The target was a bacterial regulatory protein of the TetR family from Occultella, possibly just one domain of it.

Target sequence: MIDGAIEILATDPTASLSEVARRLGVGRTSLYRHFSDRPSLLARVKTEGARRIIAAHVAADLGAGTGLSALERLCEHLFELGPVLSLLFADNPLITDEALADPSVALAARATDVPEEPVPHTVLRGQADGSIDPGLDPAWVELFLWTTLSAGHLYATQVNSRRSGLEGVLQALDRTLRTPSP

Starting minibinder sequence: GRRRRFRRLFRIVFRKLKVILRRYPTADDLRKALKELQELYRELQKKADDSSSDDDDDDDDDDDTDELYLLLEIIEVIQEFLEVLIEFMER

Backbone model:
């Protein structure tokens, strides 16, 4: 049920609780049993989306392999989140710094081995291990990663191919971040 | 703070990219969009160079100059992505 609600709100963030029920193919009474009102549904969607983003960082195993390969795995796992990315990248995003600061989300994040600033931390590791261009600013690389991920997500929707979108993201990372060959 | 400023600038540039991708669905169209971004980049670069002028000694320019350099970096990232995308589409 929460997965379906995330998908619906990702494409129509203004959908009413009744519209969500209709599109899920459930009765209104059944939906209201799980979510008392629209704000309660949105709160659940926000925290669940934030938890899935944290889980993607965990699944990427950012300490394994080269720093570049770790960032590629991170993008793969984040891209698999699909509609959660739509909630993050929307003009009026549901997944915000406030959602990530929710006490339950923050507690779950602290229970992981994921660093406080996982992308810059992994970039520094990649620069040290030779996989990532040492001339790049780690903050710039983080900007590049999120921008590329969002653009790939949008492209995937336009061409109706998640595979093509992810391939674009991974090729952009490899081309831009890789230590230059002599 | 820094993360909030990043998100604001990111949204501005990403909205532009969304319009570009909707209006320019082919590789040839994306090349035209890339030229538009290159022109914007040059305009902003000139503004950044003027703002960071060697004669500047005030503290207030730091926020505007930092924001402008961040915007330039976002545009560079989008340009790089579009170049990769064009190559991918033409394979």
């Amino acid at each position: 049920m929460i997965d379906g609600a995330i998908e619906i709100l990702a494409t129509d963030p203004t959908a009413s609780l009744s519209e969500v029920a209709r599109r899920l193919g459930v009765g209104r009474t059944s939906l209201y049993r799980h979510f008392s009102d629209r704000p309660s549904l949105l709160a659940r969607v926000k925290t669940e989306g934030a938890r899935r983003i944290i889980a993607a960082h965990v699944a990427a195993d950012l300490g394994a392999g080269t720093g570049l390969s770790a960032l590629e795995r991170l993008c793969e796992h984040l891209f698999e989140l699909g509609p959660v990315l739509s909630l993050l990248f929307a003009d009026n995003p549901l997944i915000t710094d406030e959602a990530l600061a929710d006490p339950s989300v923050a507690l779950a994040a602290r229970a992981t081995d994921v660093p406080e600033e996982p992308v810059p931390h992994t970039v520094l590791r990649g620069q040290a291990d030779g996989s990532i261009d040492p001339g790049l600013d780690p903050a710039w690389v983080e900007l590049f990663l999120w921008t590329t991920l969002s653009a790939g997500h949008l492209y995937a929707t336009q061409v109706n191919s998640r595979r093509s979108g992810l391939e674009g993201v991974l090729q952009a990372l490899d081309r831009t971040l890789r230590t230059p060959s002599p | 703070g820094r993360r909030r400023r990043f998100r604001r600038l990111f949204r501005i540039v990403f909205r532009k990219l969304k319009v570009i991708l909707r209006r320019y669905p082919t590789a040839d169209d994306l090349r035209k969009a890339l030229k538009e971004l290159q022109e914007l980049y040059r305009e902003l670069q000139k503004k950044a160079d003027d703002s960071s002028s060697d004669d500047d000694d005030d503290d207030d320019d730091d926020d505007d100059t930092d924001e402008l350099y961040l915007l330039l970096e976002i545009i560079e990232v989008i340009q790089e992505f579009l170049e990769v995308l064009i190559e991918f589409m033409e394979r």

Every structure here was computed, and every effect comes from a model's assessment of the predicted interface, not from measurement.

The first design made the replacements E73->M + F88->M in the binder's third helix. E73 had rested against the target's W140, and F88 against its S164 and E167. The result was a better predicted binder and became the incumbent. M73 kept W140 and also reached the target's L143, while M88 lay against E167 and G168. Methionine plausibly suits the greasy W140 and L143 better than a charged glutamate does, though the two replacements share the credit.

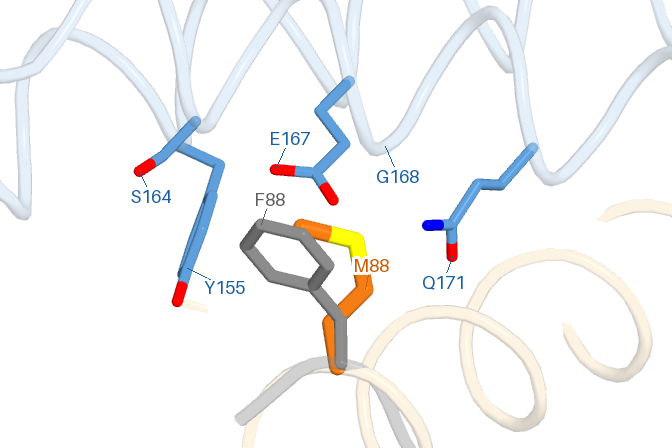
F88->M near the target's S164, E167 and G168, with the old side chain in gray, the new one in orange and target residues in blue. Each close-up shows one of several predicted models, with close polar atoms joined by dashes; the text counts only contacts that most of the models share.

In the binder's first helix, F10->I replaced a ring that touched the target's F89, W146, T147 and S150. Predicted binding was about the same, so the incumbent stayed. Isoleucine held on to F89 and W146 while giving up the other contacts, which suggests that a smaller hydrophobic side chain can do the essential work here.

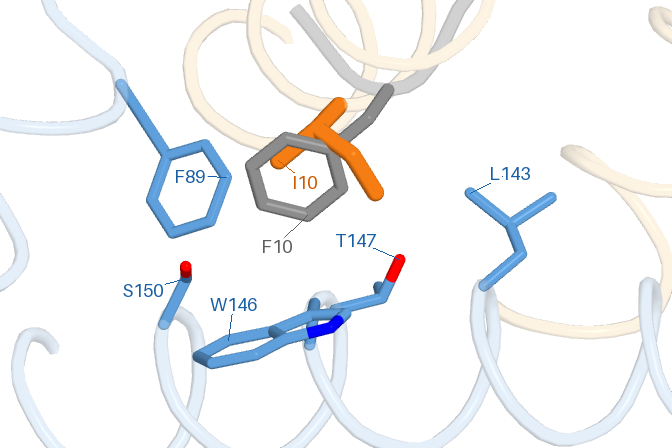
F10->I beside the target's F89, W146, T147 and S150.

Next came R15->I + E83->W. The binder's R15, in the first helix, had leaned on the target's D91, and its E83, in the third, had formed a salt bridge with the target's R175. The pair made little difference to predicted binding and was set aside. I15 found no lasting partner, W83 only grazed R175, and the binder's R3 lost its bridge to the target's E142. These contacts looked dispensable.

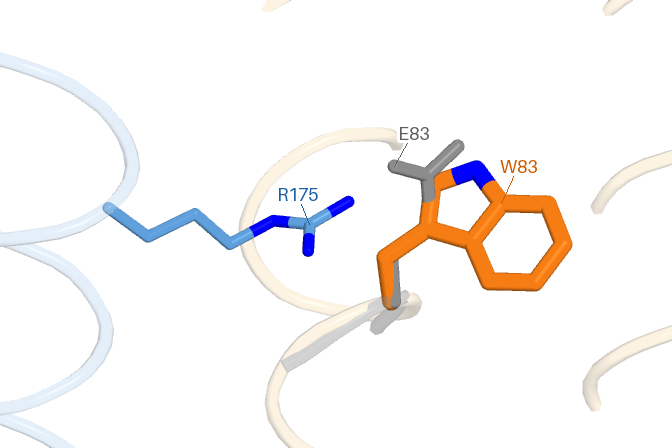
E83->W next to the target's R175.

L21->N + V77->L changed two hydrophobic positions. L21, in the loop after the binder's first helix, had touched the target's L154, while V77, in the third helix, sat among the target's W140, L143, F144 and T147. This design was a far poorer predicted binder and was dropped. The model could not place it with confidence, leaving no contacts to interpret. A polar asparagine may have been unwelcome beside L154, leucine may have crowded the valine's site, or both.

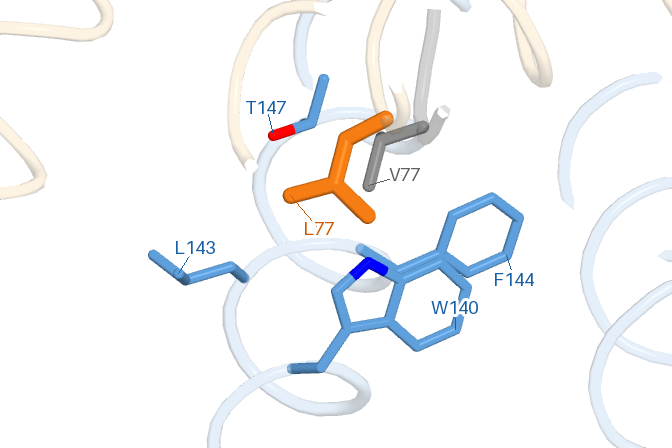
V77->L with the target's W140, L143, F144 and T147.

With R15->A + E87->M, the binder gave up the arginine beside the target's D91 and a third-helix glutamate that formed a salt bridge with the target's R175. Predicted binding hardly moved, and the incumbent remained. A15 made no persistent contact, but M87 lay against R175. Contact with the arginine's long side chain may have made up for the missing charge pair.

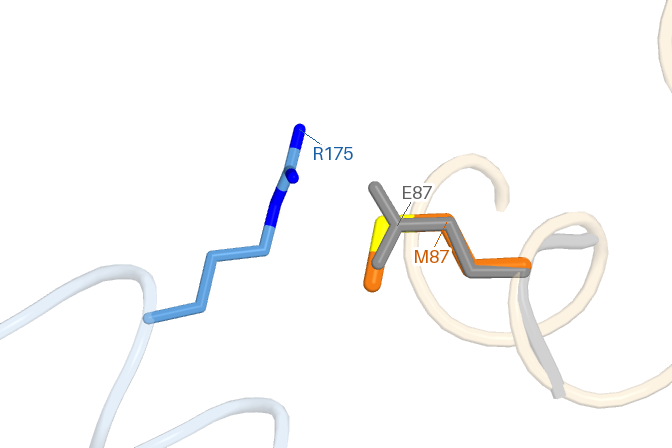
E87->M alongside the target's R175.

R4->S + R91->K altered both ends of the binder. R4 had no regular partner, whereas the terminal R91 formed a salt bridge with the target's E167 and a hydrogen bond with its Q171. The design came out roughly level in predicted binding and was not kept. Neither new residue engaged the target consistently. Polar contacts made from an exposed chain end are often worth little, and that seemed true here.

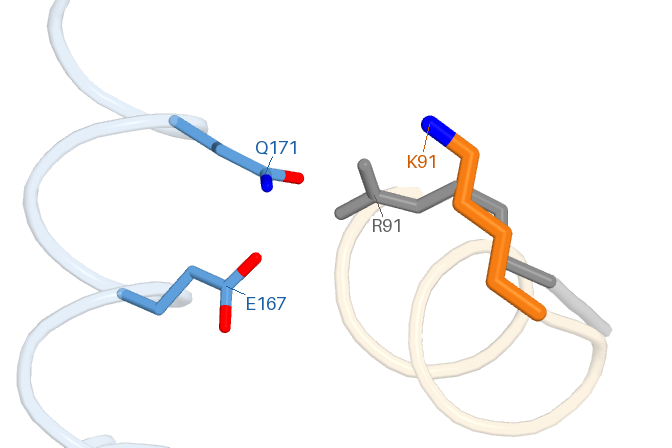
R91->K near the target's E167 and Q171.

Both replacements in R3->V + V13->D fell in the binder's first helix. R3 had made salt bridges with the target's E117 and E142, and V13 had touched its T147. Together they were predicted to impair binding and were discarded. V3 now met the target's D97, D13 had no stable contact, and the binder's M88 picked up the target's Q171. Losing the bridges could have mattered, as could placing a carboxylate by a largely hydrophobic interface, where it would be costly to shield from water.

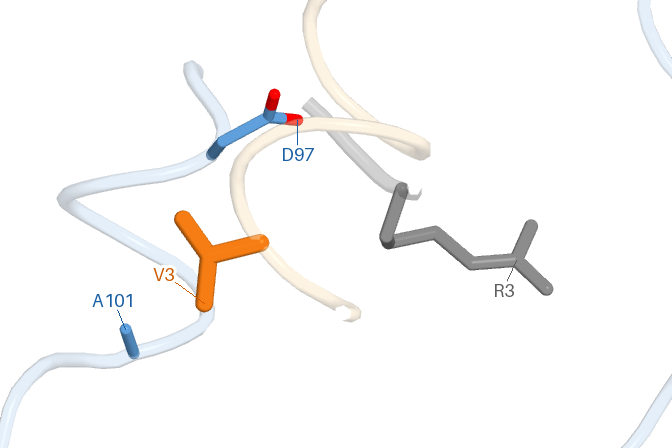
R3->V near the target's D97 and A101, with the old binder laid onto the new pose.

V84->T put a hydroxyl on a third-helix residue that touched the target's Q171 and A172. Binding was predicted to be essentially unchanged, and valine stayed. Threonine kept the same neighbors, probably because it has nearly the same branched shape and this partly polar patch can accommodate a hydroxyl.

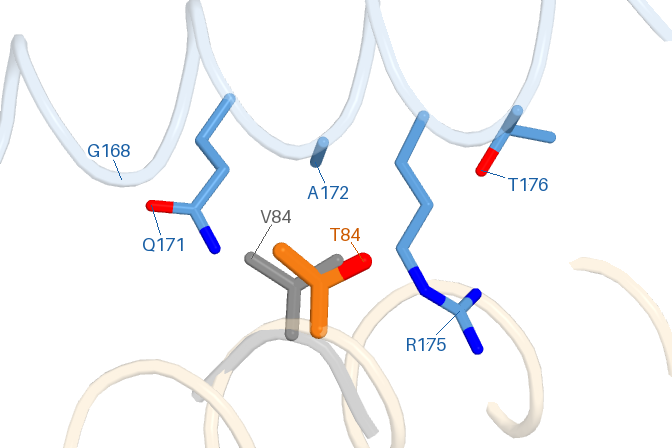
V84->T among the target's Q171, A172 and R175.

In the same binder helix, V77->Y + E80->G replaced the valine nestled among the target's W140, L143, F144 and T147, along with a glutamate that touched F144, hydrogen-bonded to T176 and paired with R175. The predicted impairment of binding was severe, and the design was abandoned. No reliable arrangement of the complex emerged. Tyrosine may be too bulky for the site, while glycine both removes side-chain contacts and tends to destabilize a helix, so either could have been responsible.

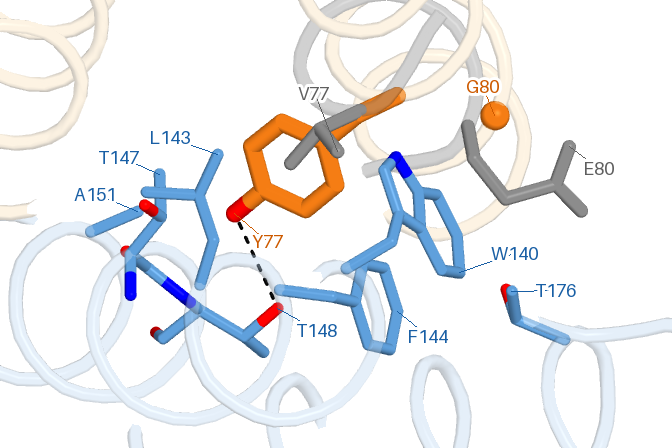
V77->Y + E80->G facing the target's W140, L143, F144, T147 and T176.

R91->F returned to the binder's terminal arginine and its polar links to the target's E167 and Q171. The design was neither a better nor a poorer predicted binder, so the incumbent held. Phenylalanine found no consistent contact. As with lysine, losing the arginine's interactions had no evident cost, suggesting that this position contributed little.

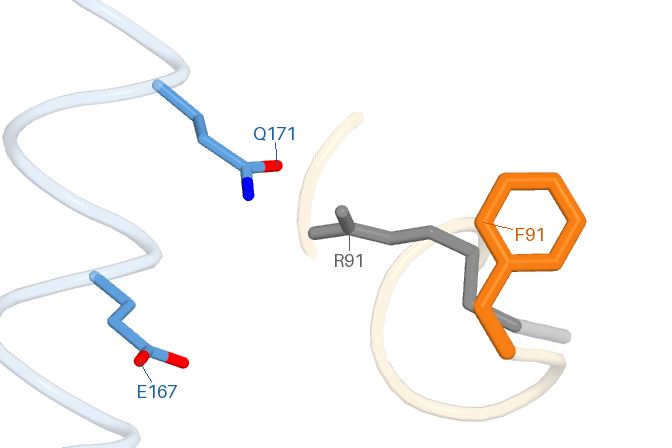
R91->F near the target's E167 and Q171.

M89->V shortened a residue near the end of the binder's third helix that only brushed the target's Y155. It was predicted to improve binding greatly, and this design became the incumbent. Valine also made only glancing contact with Y155, but the binder's loop gained new interactions. Its Y24 formed a backbone-to-backbone hydrogen bond with the target's Q158 and touched V159, and its P25 settled against Y155. Meanwhile, the binder's F14 lost contact with the target's F89. The smaller side chain may have made room for the loop to close onto the target, an indirect benefit that its own contacts would not reveal.

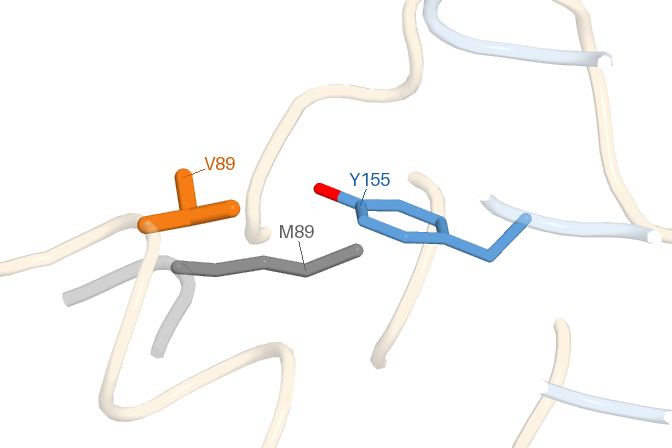
M89->V beside the target's Y155.

L85->V + E87->D shortened two more third-helix side chains. The binder's L85 had rested on the target's Y155, and its E87 had paired with the target's R175. This made a poorer predicted binder, which was not carried forward. D87 preserved the salt bridge, but V85 no longer reached Y155. Elsewhere, the binder's R11 lost its hold on the target's D91 and its V84 left G168, although its F10 gained W146. The missing leucine contact is a reasonable suspect, but the replacements were not tested separately.

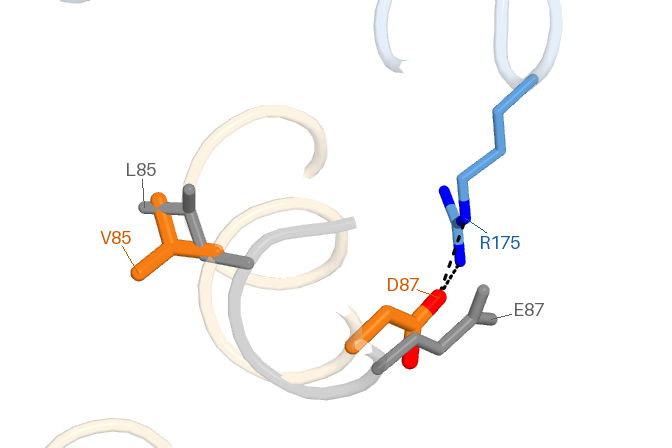
L85->V + E87->D with the target's R175, the old binder laid onto the new pose.

L9->A + K18->R lay in the binder's first helix. L9 had no lasting contact with the target, while K18 formed a salt bridge with the target's D91 and touched its L154. The combination was predicted to improve binding and took over as the incumbent. A9 stayed clear of the target, and R18 kept L154 without the bridge. The binder's F14 gained the target's T147 and A151 but left L154, while its F10 lost T147 and its R11 lost P93. The helix may have settled into a better fit, but the contacts do not clearly explain the gain or assign it to either replacement.

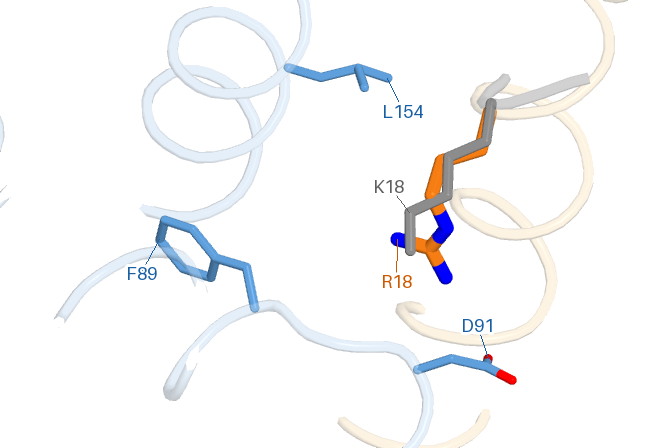
K18->R near the target's F89, D91 and L154.

L21->F enlarged the binder's loop leucine, which by now touched the target's L154 and Q158 and made a backbone hydrogen bond to Q158. The result was a much poorer predicted binder, and leucine was retained. The ring touched L154, Y155 and Q158, but the hydrogen bonds to Q158 from both position 21 and the binder's Y24 disappeared, as did the contact between the binder's F14 and the target's T147. The extra bulk probably pushed the loop out of its hydrogen-bonding position.

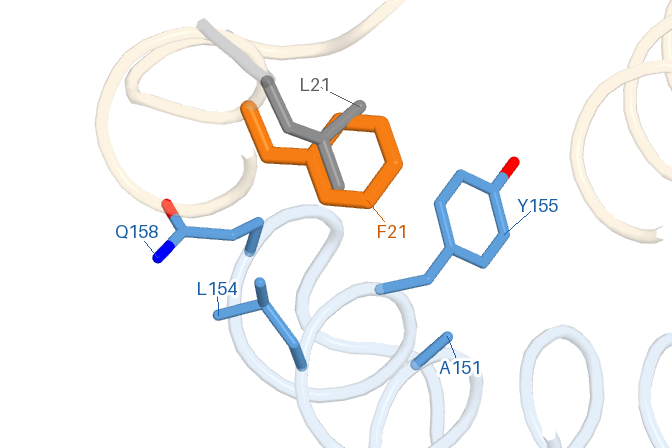
L21->F among the target's A151, L154, Y155 and Q158.

E76->R reversed the charge of a residue in the binder's third helix that had no regular contact with the target. It had no appreciable effect on predicted binding and was left out. Arginine also stayed away from the target, as expected for a position outside the interface. The binder's R3 lost its salt bridge with the target's E117, apparently without penalty.

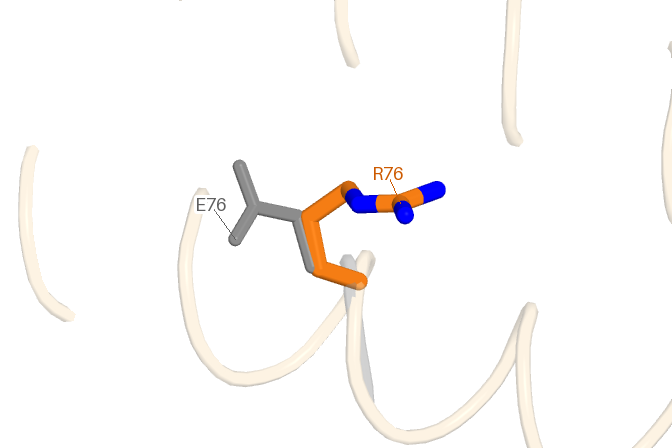
E76->R, with no target residue close enough to be drawn.

F6->L + D49->N combined a first-helix position that touched the target's L143 with a second-helix position that had no stable partner. Predicted binding was comparable to that of the incumbent, which stayed. L6 only skimmed L143, N49 remained out of contact, and the binder's F10 regained the target's T147. That small rearrangement may have offset the loss of the ring.

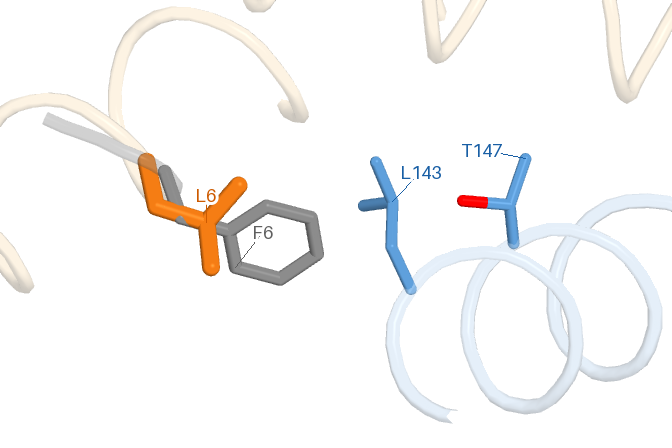
F6->L near the target's L143 and T147.

L21->F + V77->A paired a larger loop residue with a smaller third-helix one. The binder's L21 had touched the target's L154 and Q158, hydrogen-bonding to the latter through the backbone, and its V77 had lain against F144 and T147. The design was predicted to impair binding sharply and was dropped. F21 again added Y155 and lost its hydrogen bond, while A77 kept the valine's neighbors. New contacts from the binder's F6, F10 and P25 to the target's W146, T147 and V159, respectively, did not compensate. Since L21->F alone had caused a large predicted loss, this said little about alanine at 77.

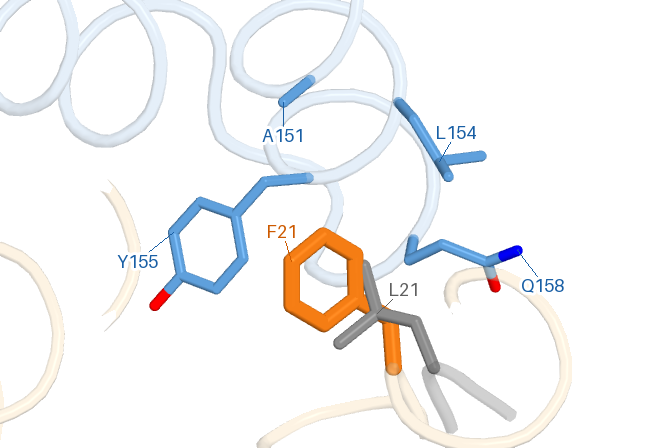
L21->F with the target's A151, L154, Y155 and Q158.

The best design overall carried L9->A + K18->R + E73->M + F88->M + M89->V. It was a far better predicted binder than the starting design, with a confidently modelled interface.

Final sequence: GRRRRFRRAFRIVFRKLRVILRRYPTADDLRKALKELQELYRELQKKADDSSSDDDDDDDDDDDTDELYLLLMIIEVIQEFLEVLIEMVER

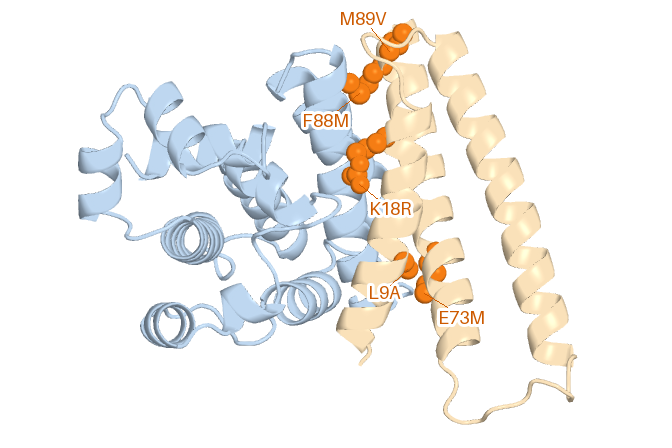
The final complex, with the target in pale blue, the binder in pale orange and the side chains that differ from the start as orange spheres.

For this target, the predictions favor hydrophobic coverage of the helical surface running from W140 to Y155. The binder's first helix supplied F6, F10, F14 and L17, with smaller hydrophobic residues tolerated at 6 and 10. Its third helix placed M73 against the target's W140 and L143, V77 against F144 and T147, and L85 against Y155. The binder's F81, never varied, lay across the target's T148, A151, G152, G168 and V169. Methionines at binder positions 73 and 88 were favored as a pair, as were alanine at 9 and arginine at 18.

The clearest preferences were around the target's L154, Y155 and Q158. Here the predictions favor leucine at binder position 21 and a compact valine at 89, a combination that left the binder's loop hydrogen-bonded to Q158. They argue against phenylalanine at 21 and, less firmly because other replacements came along, against enlarging V77, shortening L85, or putting aspartate at 13 or glycine at 80. The salt bridges from binder positions 83, 87 and 91 could each be given up with little predicted cost, so a close hydrophobic fit and a well-seated loop appear to deserve priority.